Biochemist: A methionine on the target, phosphoenolpyruvate--glycerone phosphotransferase from the Terrabacteria group, lies among the phenylalanines of a 64-residue minibinder.

The target sequence is: MIGLAIISHSEKLAEGAAELTREMAQDVPVSFAGGTVDGRLGSSLEKIICAIESVYSDDGVIILFDLGSSVMTAEVAIENMEEYKRSKIHIVDAPLVEGAIVAAIEISSGKSIQEVLDTLKAYKLNKY

The starting binder is: GAREREEYIEEAKERLRKKKVSPFAYDFFIHLLRSRPFPPARAVTEHFLAKQDELDERRRRAAQ

Backbone model:
């Protein structure tokens, strides 16, 4: 099953977005990461890697993010993974909450990774 | 166009109420149908409702 990772500068925001997403699609693997290691606003490479790994399968992972600056840390996280996983992990520029929920519903309906990515294009925000 | 969207929204409200979805789920789909391009919003709404129908069918069979 395709996994969903929700990344934010705020751990509370990432957790809340995951809560709403799980409400809408209870069978979808959803993880979240936010904040620095010591609990401040920002990002942690280690937290992001763990969040991606916890939902990873051969079906792939979709990453949603709050602001464009989170993309850089997520890209570094992907580069820190085994090479065979990298092509299966997708960072998507869609609204954090709407995009996560739409993605989760599509995954729960049995859509392929490409079908989910195509659906999310309708929600693109150009955050970066 | 706009008439088709509004007619679908009223149908979706009734179907969501019958499924007794959470207040958040109800608000989410009405928001989506009003704020986003209609064909993709309708498709996502239909996928969710079809999943709820599948879950209800399983519950009915388990209760027999």
């Amino acid at each position: 099953m395709i996994g969903l990772a929700i990344i934010s500068h705020s751990e509370k925001l990432a957790e809340g977005a995951a809560e709403l997403t799980r409400e809408m699609a209870q069978d979808v693997p959803v993880s979240f990461a936010g904040g620095t290691v010591d609990g401040r606003l920002g990002s942690s490479l280690e937290k992001i890697i763990c969040a991606i790994e916890s939902v990873y399968s051969d079906d792939g992972v979709i990453i949603l993010f709050d602001l464009g600056s989170s993309v850089m840390t997520a890209e570094v996280a992907i580069e820190n993974m085994e090479e065979y996983k990298r092509s299966k992990i997708h960072i998507v520029d869609a609204p954090l909450v709407e995009g996560a929920i739409v993605a989760a519903i599509e995954i729960s309906s049995g859509k392929s990774i490409q079908e989910v990515l195509d659906t999310l294009k309708a929600y693109k925000l150009n955050k970066y | 166009g706009a008439r088709e969207r509004e007619e679908y929204i009223e149908e979706a409200k009734e179907r969501l109420r019958k499924k007794k979805v959470s207040p958040f789920a109800y608000d989410f789909f009405i928001h989506l149908l009003r704020s986003r391009p209609f064909p993709p919003a309708r498709a996502v709404t239909e996928h969710f409702l079809a999943k709820q129908d599948e879950l209800d069918e399983r519950r009915r069979r388990a209760a027999q």

Structural biologist: That is the target's Met24, part of a largely helical surface covered by the binder's second and third helices. All structures and binding effects here are computed, not measured.

Biochemist: The binder's Leu32, in helix 2, rests against the target's Val102 and Tyr123. Should I prioritize Leu32Arg when choosing which binders to make?

Structural biologist: No, predicted binding falls. This candidate has no reliable modelled placement, but a charged side chain probably suits that greasy spot poorly. The starting binder remains the working design.

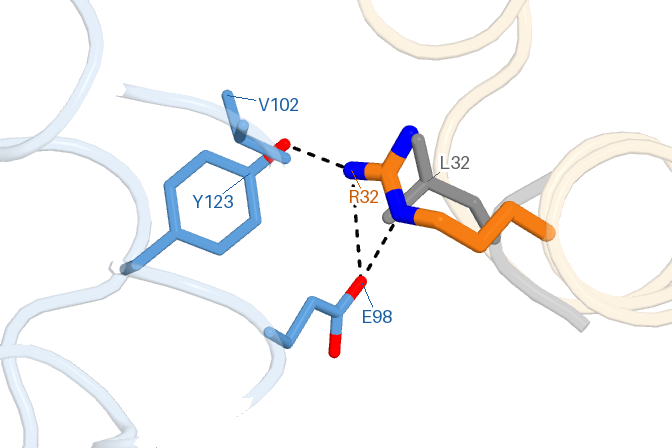
Leu32Arg, with the old side chain gray, the new one orange, and target residues Glu98, Val102 and Tyr123 blue. These views use one predicted model apiece and draw its polar contacts as dashes; the description keeps to bonds found in a majority of the models.

Biochemist: His47, in binder helix 3, hydrogen-bonds to the target's Glu106. Can His47Ser be regarded as beneficial?

Structural biologist: Yes, it is predicted to help. Serine keeps that bond and adds one to the target's Lys111, so a small hydroxyl may fit this polar edge more comfortably. The swap enters the working design.

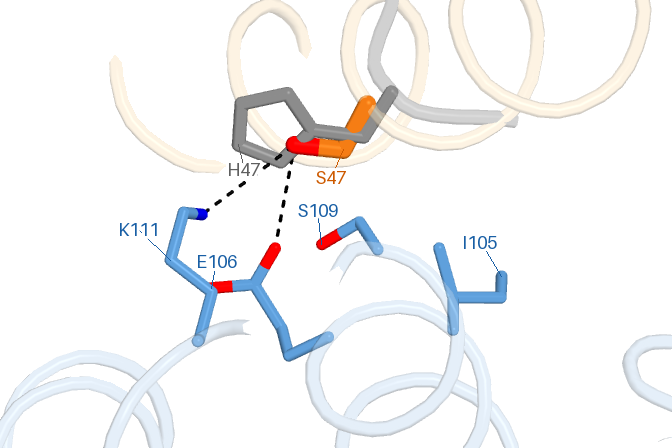
His47Ser beside target residues Ile105, Glu106, Ser109 and Lys111.

Biochemist: Next door, the binder's Phe48 lies against the target's Ile105. Does Phe48Gly make a weaker binder?

Structural biologist: Yes, far weaker in the prediction, and how it would dock is uncertain. Glycine removes the whole ring and tends to loosen helices, and either could matter.

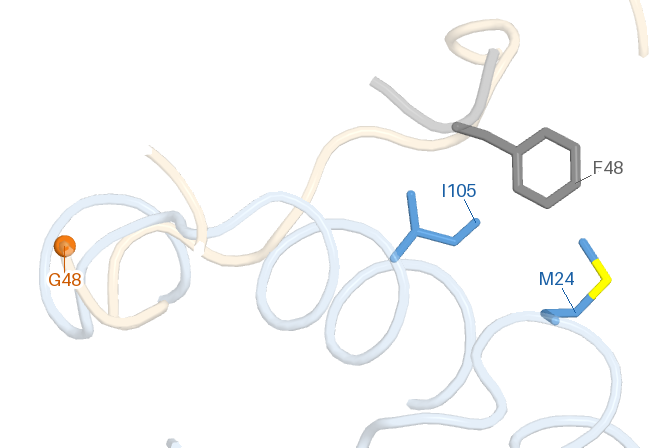
Phe48Gly laid onto the earlier design's pose, near target residues Met24 and Ile105.

Biochemist: Phe28, in binder helix 2, contacts the target's Met24, Glu98 and Ile101. Is Phe28Tyr likely to gain or lose affinity?

Structural biologist: It is expected to lose a great deal. No dependable complex emerges, so I can only infer that the added hydroxyl lacks room or is costly to bury. Phenylalanine stays.

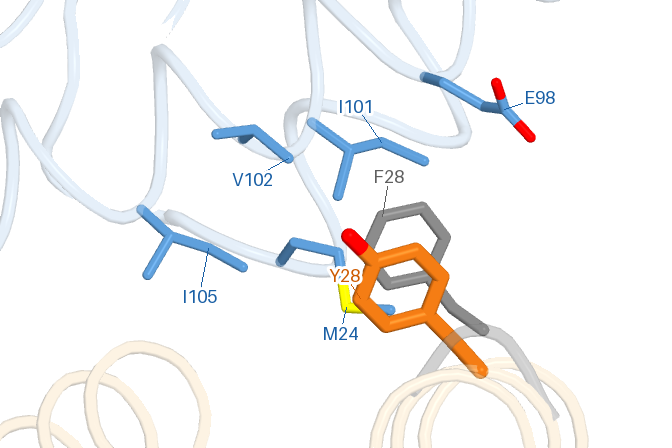
Phe28Tyr among target residues Met24, Glu98, Ile101, Val102 and Ile105.

Biochemist: Val44, in binder helix 3, sits on the target's Val102 and Ile105. Does Val44Glu deserve priority?

Structural biologist: No, computed binding drops. Glutamate still reaches Val102 but lies against the target's Glu106, where like charges probably repel. The binder also loses Leu32's contact with Val102, Pro40's with target Ala122, and Ser47's bond to Glu106.

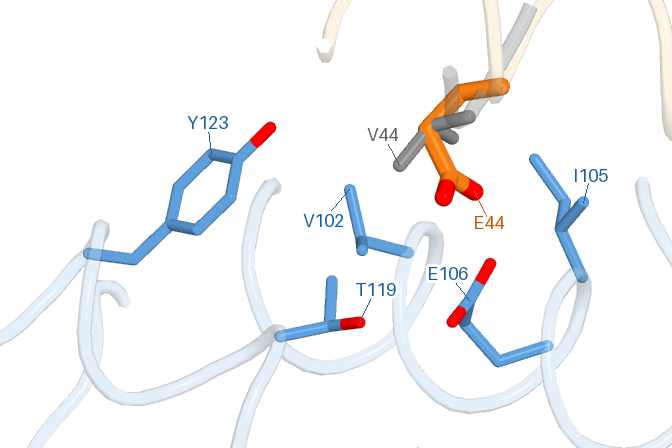
Val44Glu with target residues Val102, Ile105 and Glu106.

Biochemist: Would Val44Ala, replacing that same valine on the target's Val102 and Ile105, benefit engagement?

Structural biologist: No, it is modelled as detrimental. Alanine retains Val102 but gives up Ile105, and the binder's Ser47 again loses its bond to target Glu106. Both swaps suggest that valine's nonpolar branches usefully span this patch, and it stays.

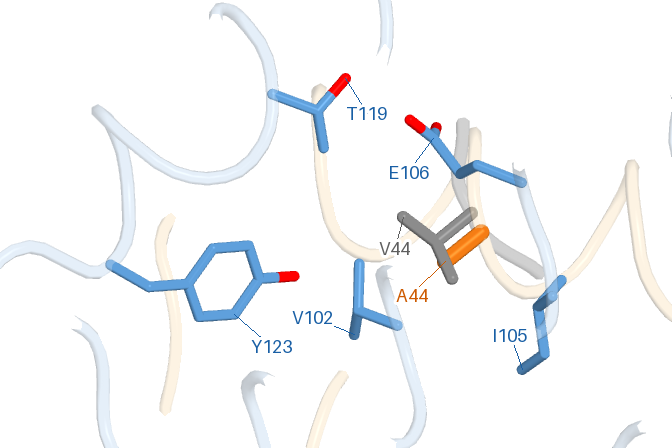
Val44Ala with target residues Val102, Ile105 and Glu106.

Biochemist: Arg36, in the loop between binder helices 2 and 3, forms a salt bridge with the target's Glu98 and leans on Tyr123. Does Arg36Tyr weaken binding?

Structural biologist: No, the prediction is about equivalent. Tyrosine lies against the target's Pro95, Glu98 and Tyr123, so either packing offsets the missing salt bridge or that bridge contributes little. The working design is unchanged.

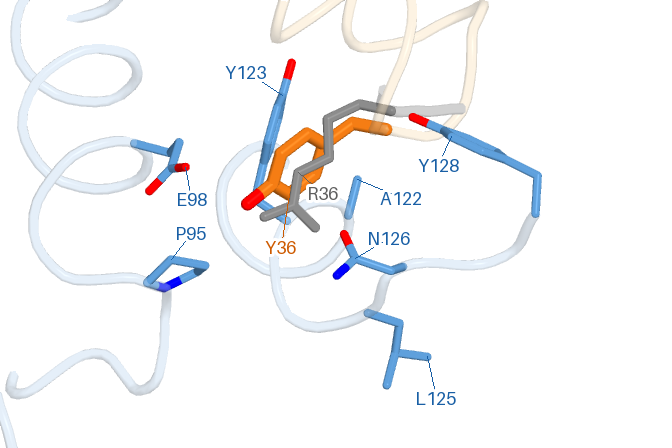
Arg36Tyr near target residues including Pro95, Glu98 and Tyr123.

Biochemist: Return to the binder's Leu32, against the target's Val102 and Tyr123. Would Leu32Tyr gain or lose affinity?

Structural biologist: It is predicted to lose. Tyrosine keeps both partners and hydrogen-bonds to Tyr123, while binder Phe24 picks up target Glu23. However, the binder's His31 and Ser47 lose their bonds to Glu98 and Glu106, and its Pro40 leaves Ala122. The larger ring may unsettle the surrounding fit, so leucine stays.

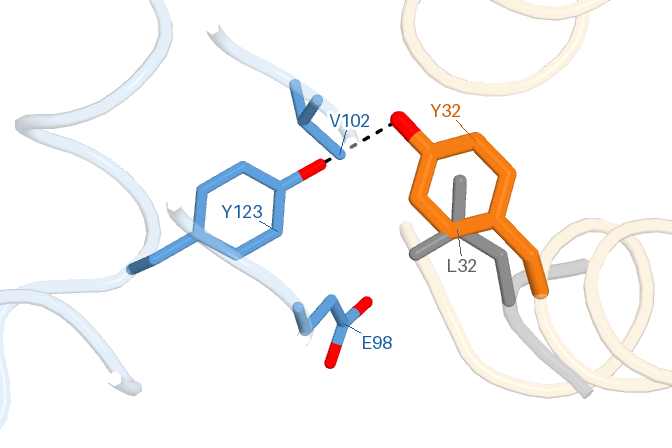
Leu32Tyr beside target residues Glu98, Val102 and Tyr123.

Biochemist: The binder's Arg36 still pairs with target Glu98 and touches Tyr123. Should I put Arg36Pro high on my list?

Structural biologist: Yes, predicted binding rises. Proline only grazes Tyr123, but the binder's Pro37 and Pro40 now meet that ring, and the backbone of its Ala41 hydrogen-bonds to it. Proline may shape the loop favorably enough to outweigh losing both the salt bridge and Ser47's bond to target Glu106. The working design takes this swap.

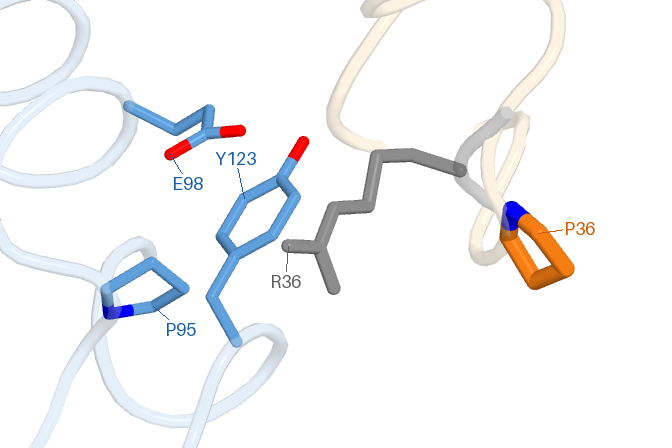
Arg36Pro with target residues Pro95, Glu98 and Tyr123.

Biochemist: The binder's Ser47 now only brushes the target's Ile105, Ser109 and Lys111. Is Ser47Ala beneficial?

Structural biologist: No, it is inconsequential in the prediction. Alanine lightly touches Ile105 and Ser109, suggesting that small size matters more here than the hydroxyl. Serine is retained.

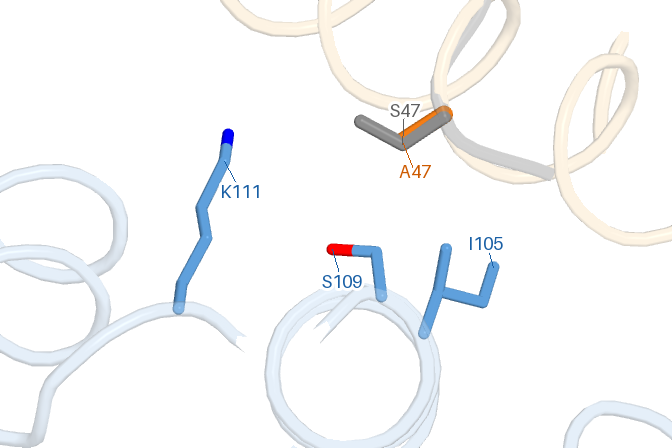
Ser47Ala near target residues Ile105, Ser109 and Lys111.

Biochemist: Phe29, in binder helix 2, meets the target's Met24 and Ile105. I wonder whether Phe29Val makes a weaker binder.

Structural biologist: Not weaker, just about equal as modelled. Valine scarcely reaches Met24, while binder Phe24 gains contact with target Glu23 and binder Ser47 bonds to Lys111. This ring seems dispensable, though the working design keeps it.

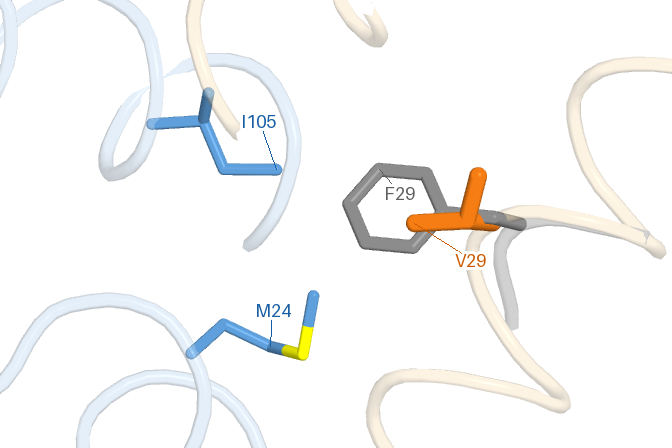
Phe29Val beside target residues Met24 and Ile105.

Biochemist: Take the binder's Phe48 again, resting on target Ile105. How do you assess affinity for Phe48Val?

Structural biologist: A large loss is expected, and the candidate cannot be placed with confidence. Valine is hydrophobic, so that property alone appears insufficient. The ring's reach or shape may be needed.

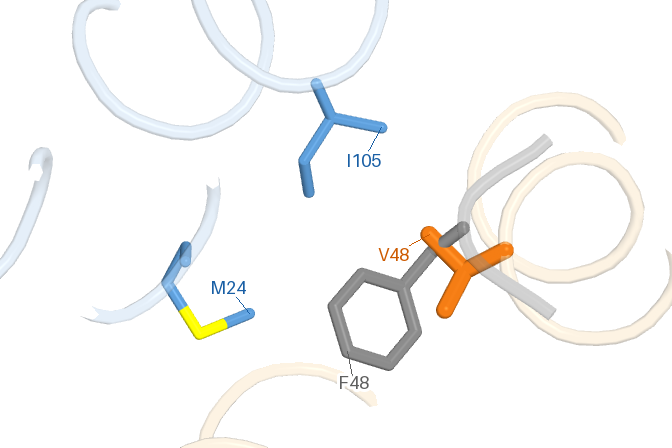
Phe48Val beside target residues Met24 and Ile105.

Biochemist: Ser35, in the binder's loop, has no consistent contact with the target. Should I prioritize Ser35Leu?

Structural biologist: Yes, computed binding improves. Leucine reaches the target's Tyr123, probably covering more of the aromatic surface that the loop already approaches. It joins Ser47 and Pro36 in the working design.

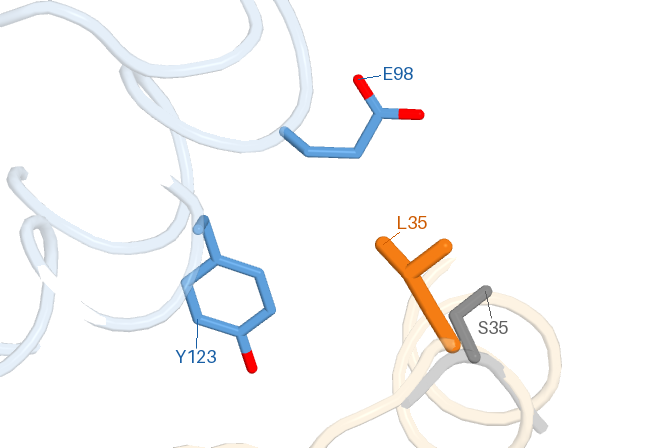
Ser35Leu with target residues Glu98 and Tyr123.

Biochemist: Pro40, early in binder helix 3, touches the target's Ala122 and Tyr123. Does Pro40Ala help engagement?

Structural biologist: No, it makes little predicted difference. Alanine keeps only Tyr123, binder Lys51 gains contact with target Ser108, and binder Val44 loses one with Glu106. The proline ring seems optional, but the swap is not carried forward.

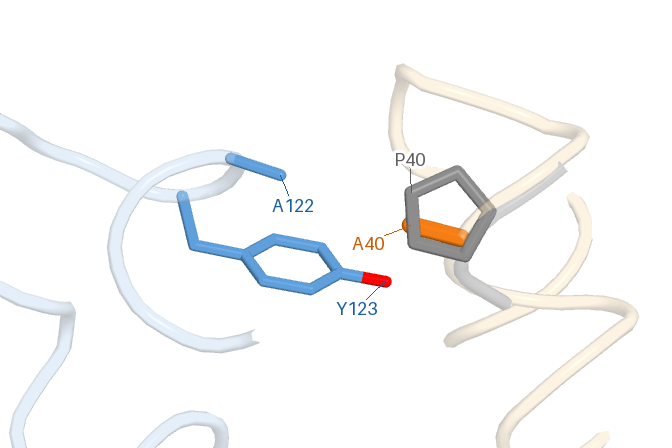
Pro40Ala near target residues Ala122 and Tyr123.

Biochemist: Ala63, at the far end of binder helix 3, makes no lasting target contact. Is the Ala63Arg candidate weaker?

Structural biologist: No, it is computed to be roughly equivalent. Arginine finds no partner either, presumably because it is too far from the interface. Alanine stays.

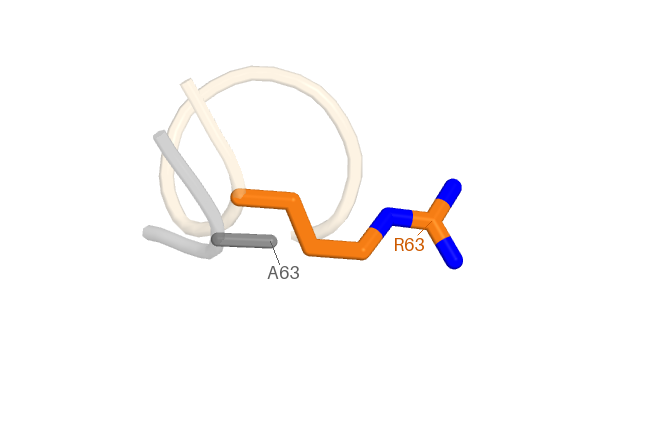
Ala63Arg, with no target residue close enough to be drawn.

Biochemist: Would Phe48Ile, replacing the binder's ring on target Ile105, gain or lose affinity?

Structural biologist: It is predicted to lose heavily. Isoleucine still meets Ile105, and the binder's Ser47 and Lys51 gain hydrogen bonds to target Ser109 and Ser108, although its Val44 leaves Val102. Those contacts hardly explain so large a drop. Taken with glycine and valine, it suggests a need for a large, flat side chain.

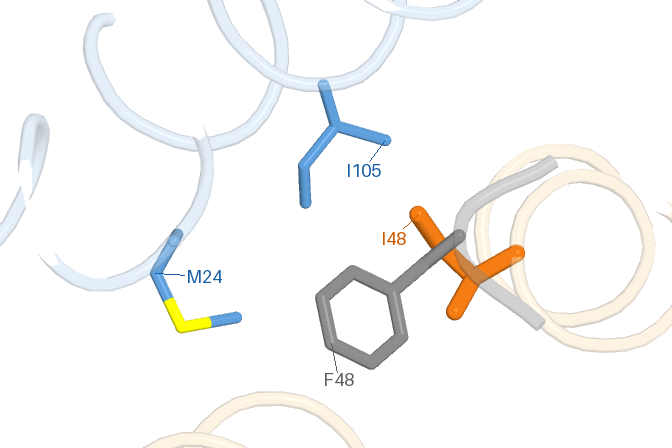
Phe48Ile beside target residues Met24 and Ile105.

Biochemist: Ala41, in binder helix 3, hydrogen-bonds through its backbone to the target's Tyr123. Is Ala41Leu one to prioritize?

Structural biologist: No, modelled binding falls. Leucine presses against Tyr123, the backbone bond shifts to binder Pro37, and binder Phe48 gains target Met24. But the binder's Leu32 and Leu35 both lose Tyr123, so the extra bulk probably displaces useful packing.

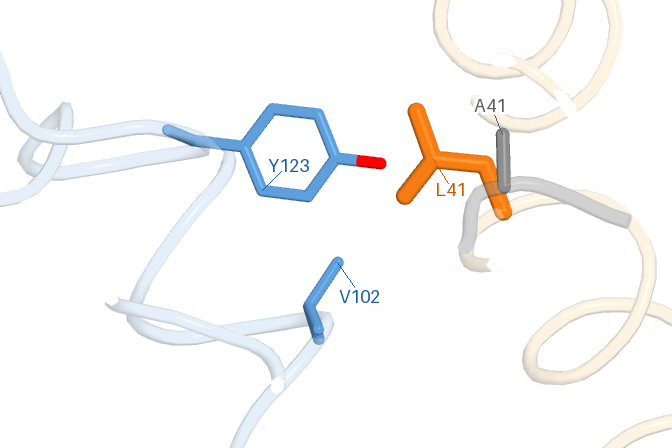
Ala41Leu with target residues Val102 and Tyr123.

Biochemist: Which candidate ranks best overall?

Structural biologist: The one combining His47Ser, Arg36Pro and Ser35Leu. Its predicted binding is far better than the starting binder's, and its interface is modelled with confidence.

Its sequence is: GAREREEYIEEAKERLRKKKVSPFAYDFFIHLLRLPPFPPARAVTESFLAKQDELDERRRRAAQ

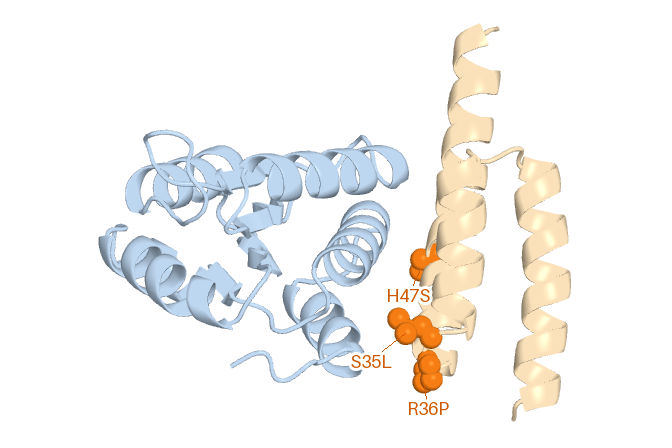
The whole final complex, with the target pale blue, the binder pale orange, and the changed side chains Leu35, Pro36 and Ser47 as orange spheres.

Biochemist: What does this target want from a binder?

Structural biologist: The predictions favor a closely fitted nonpolar face over the target's Met24, Ile101, Val102 and Ile105. On the binder, that means phenylalanine at 28 and 48 above all, with leucine at 32 and valine at 44. Around the target's Tyr123, they favor leucine at binder position 35, proline at 36 and a small alanine at 41. At the polar edge, serine or alanine suits binder position 47, while 29, 40 and 63 tolerate the swaps tried.

They disfavor arginine or glutamate in the nonpolar face, a hydroxyl on the ring at 28, smaller side chains at 44 or 48, and extra bulk at 32 or 41, even when it brings a new contact.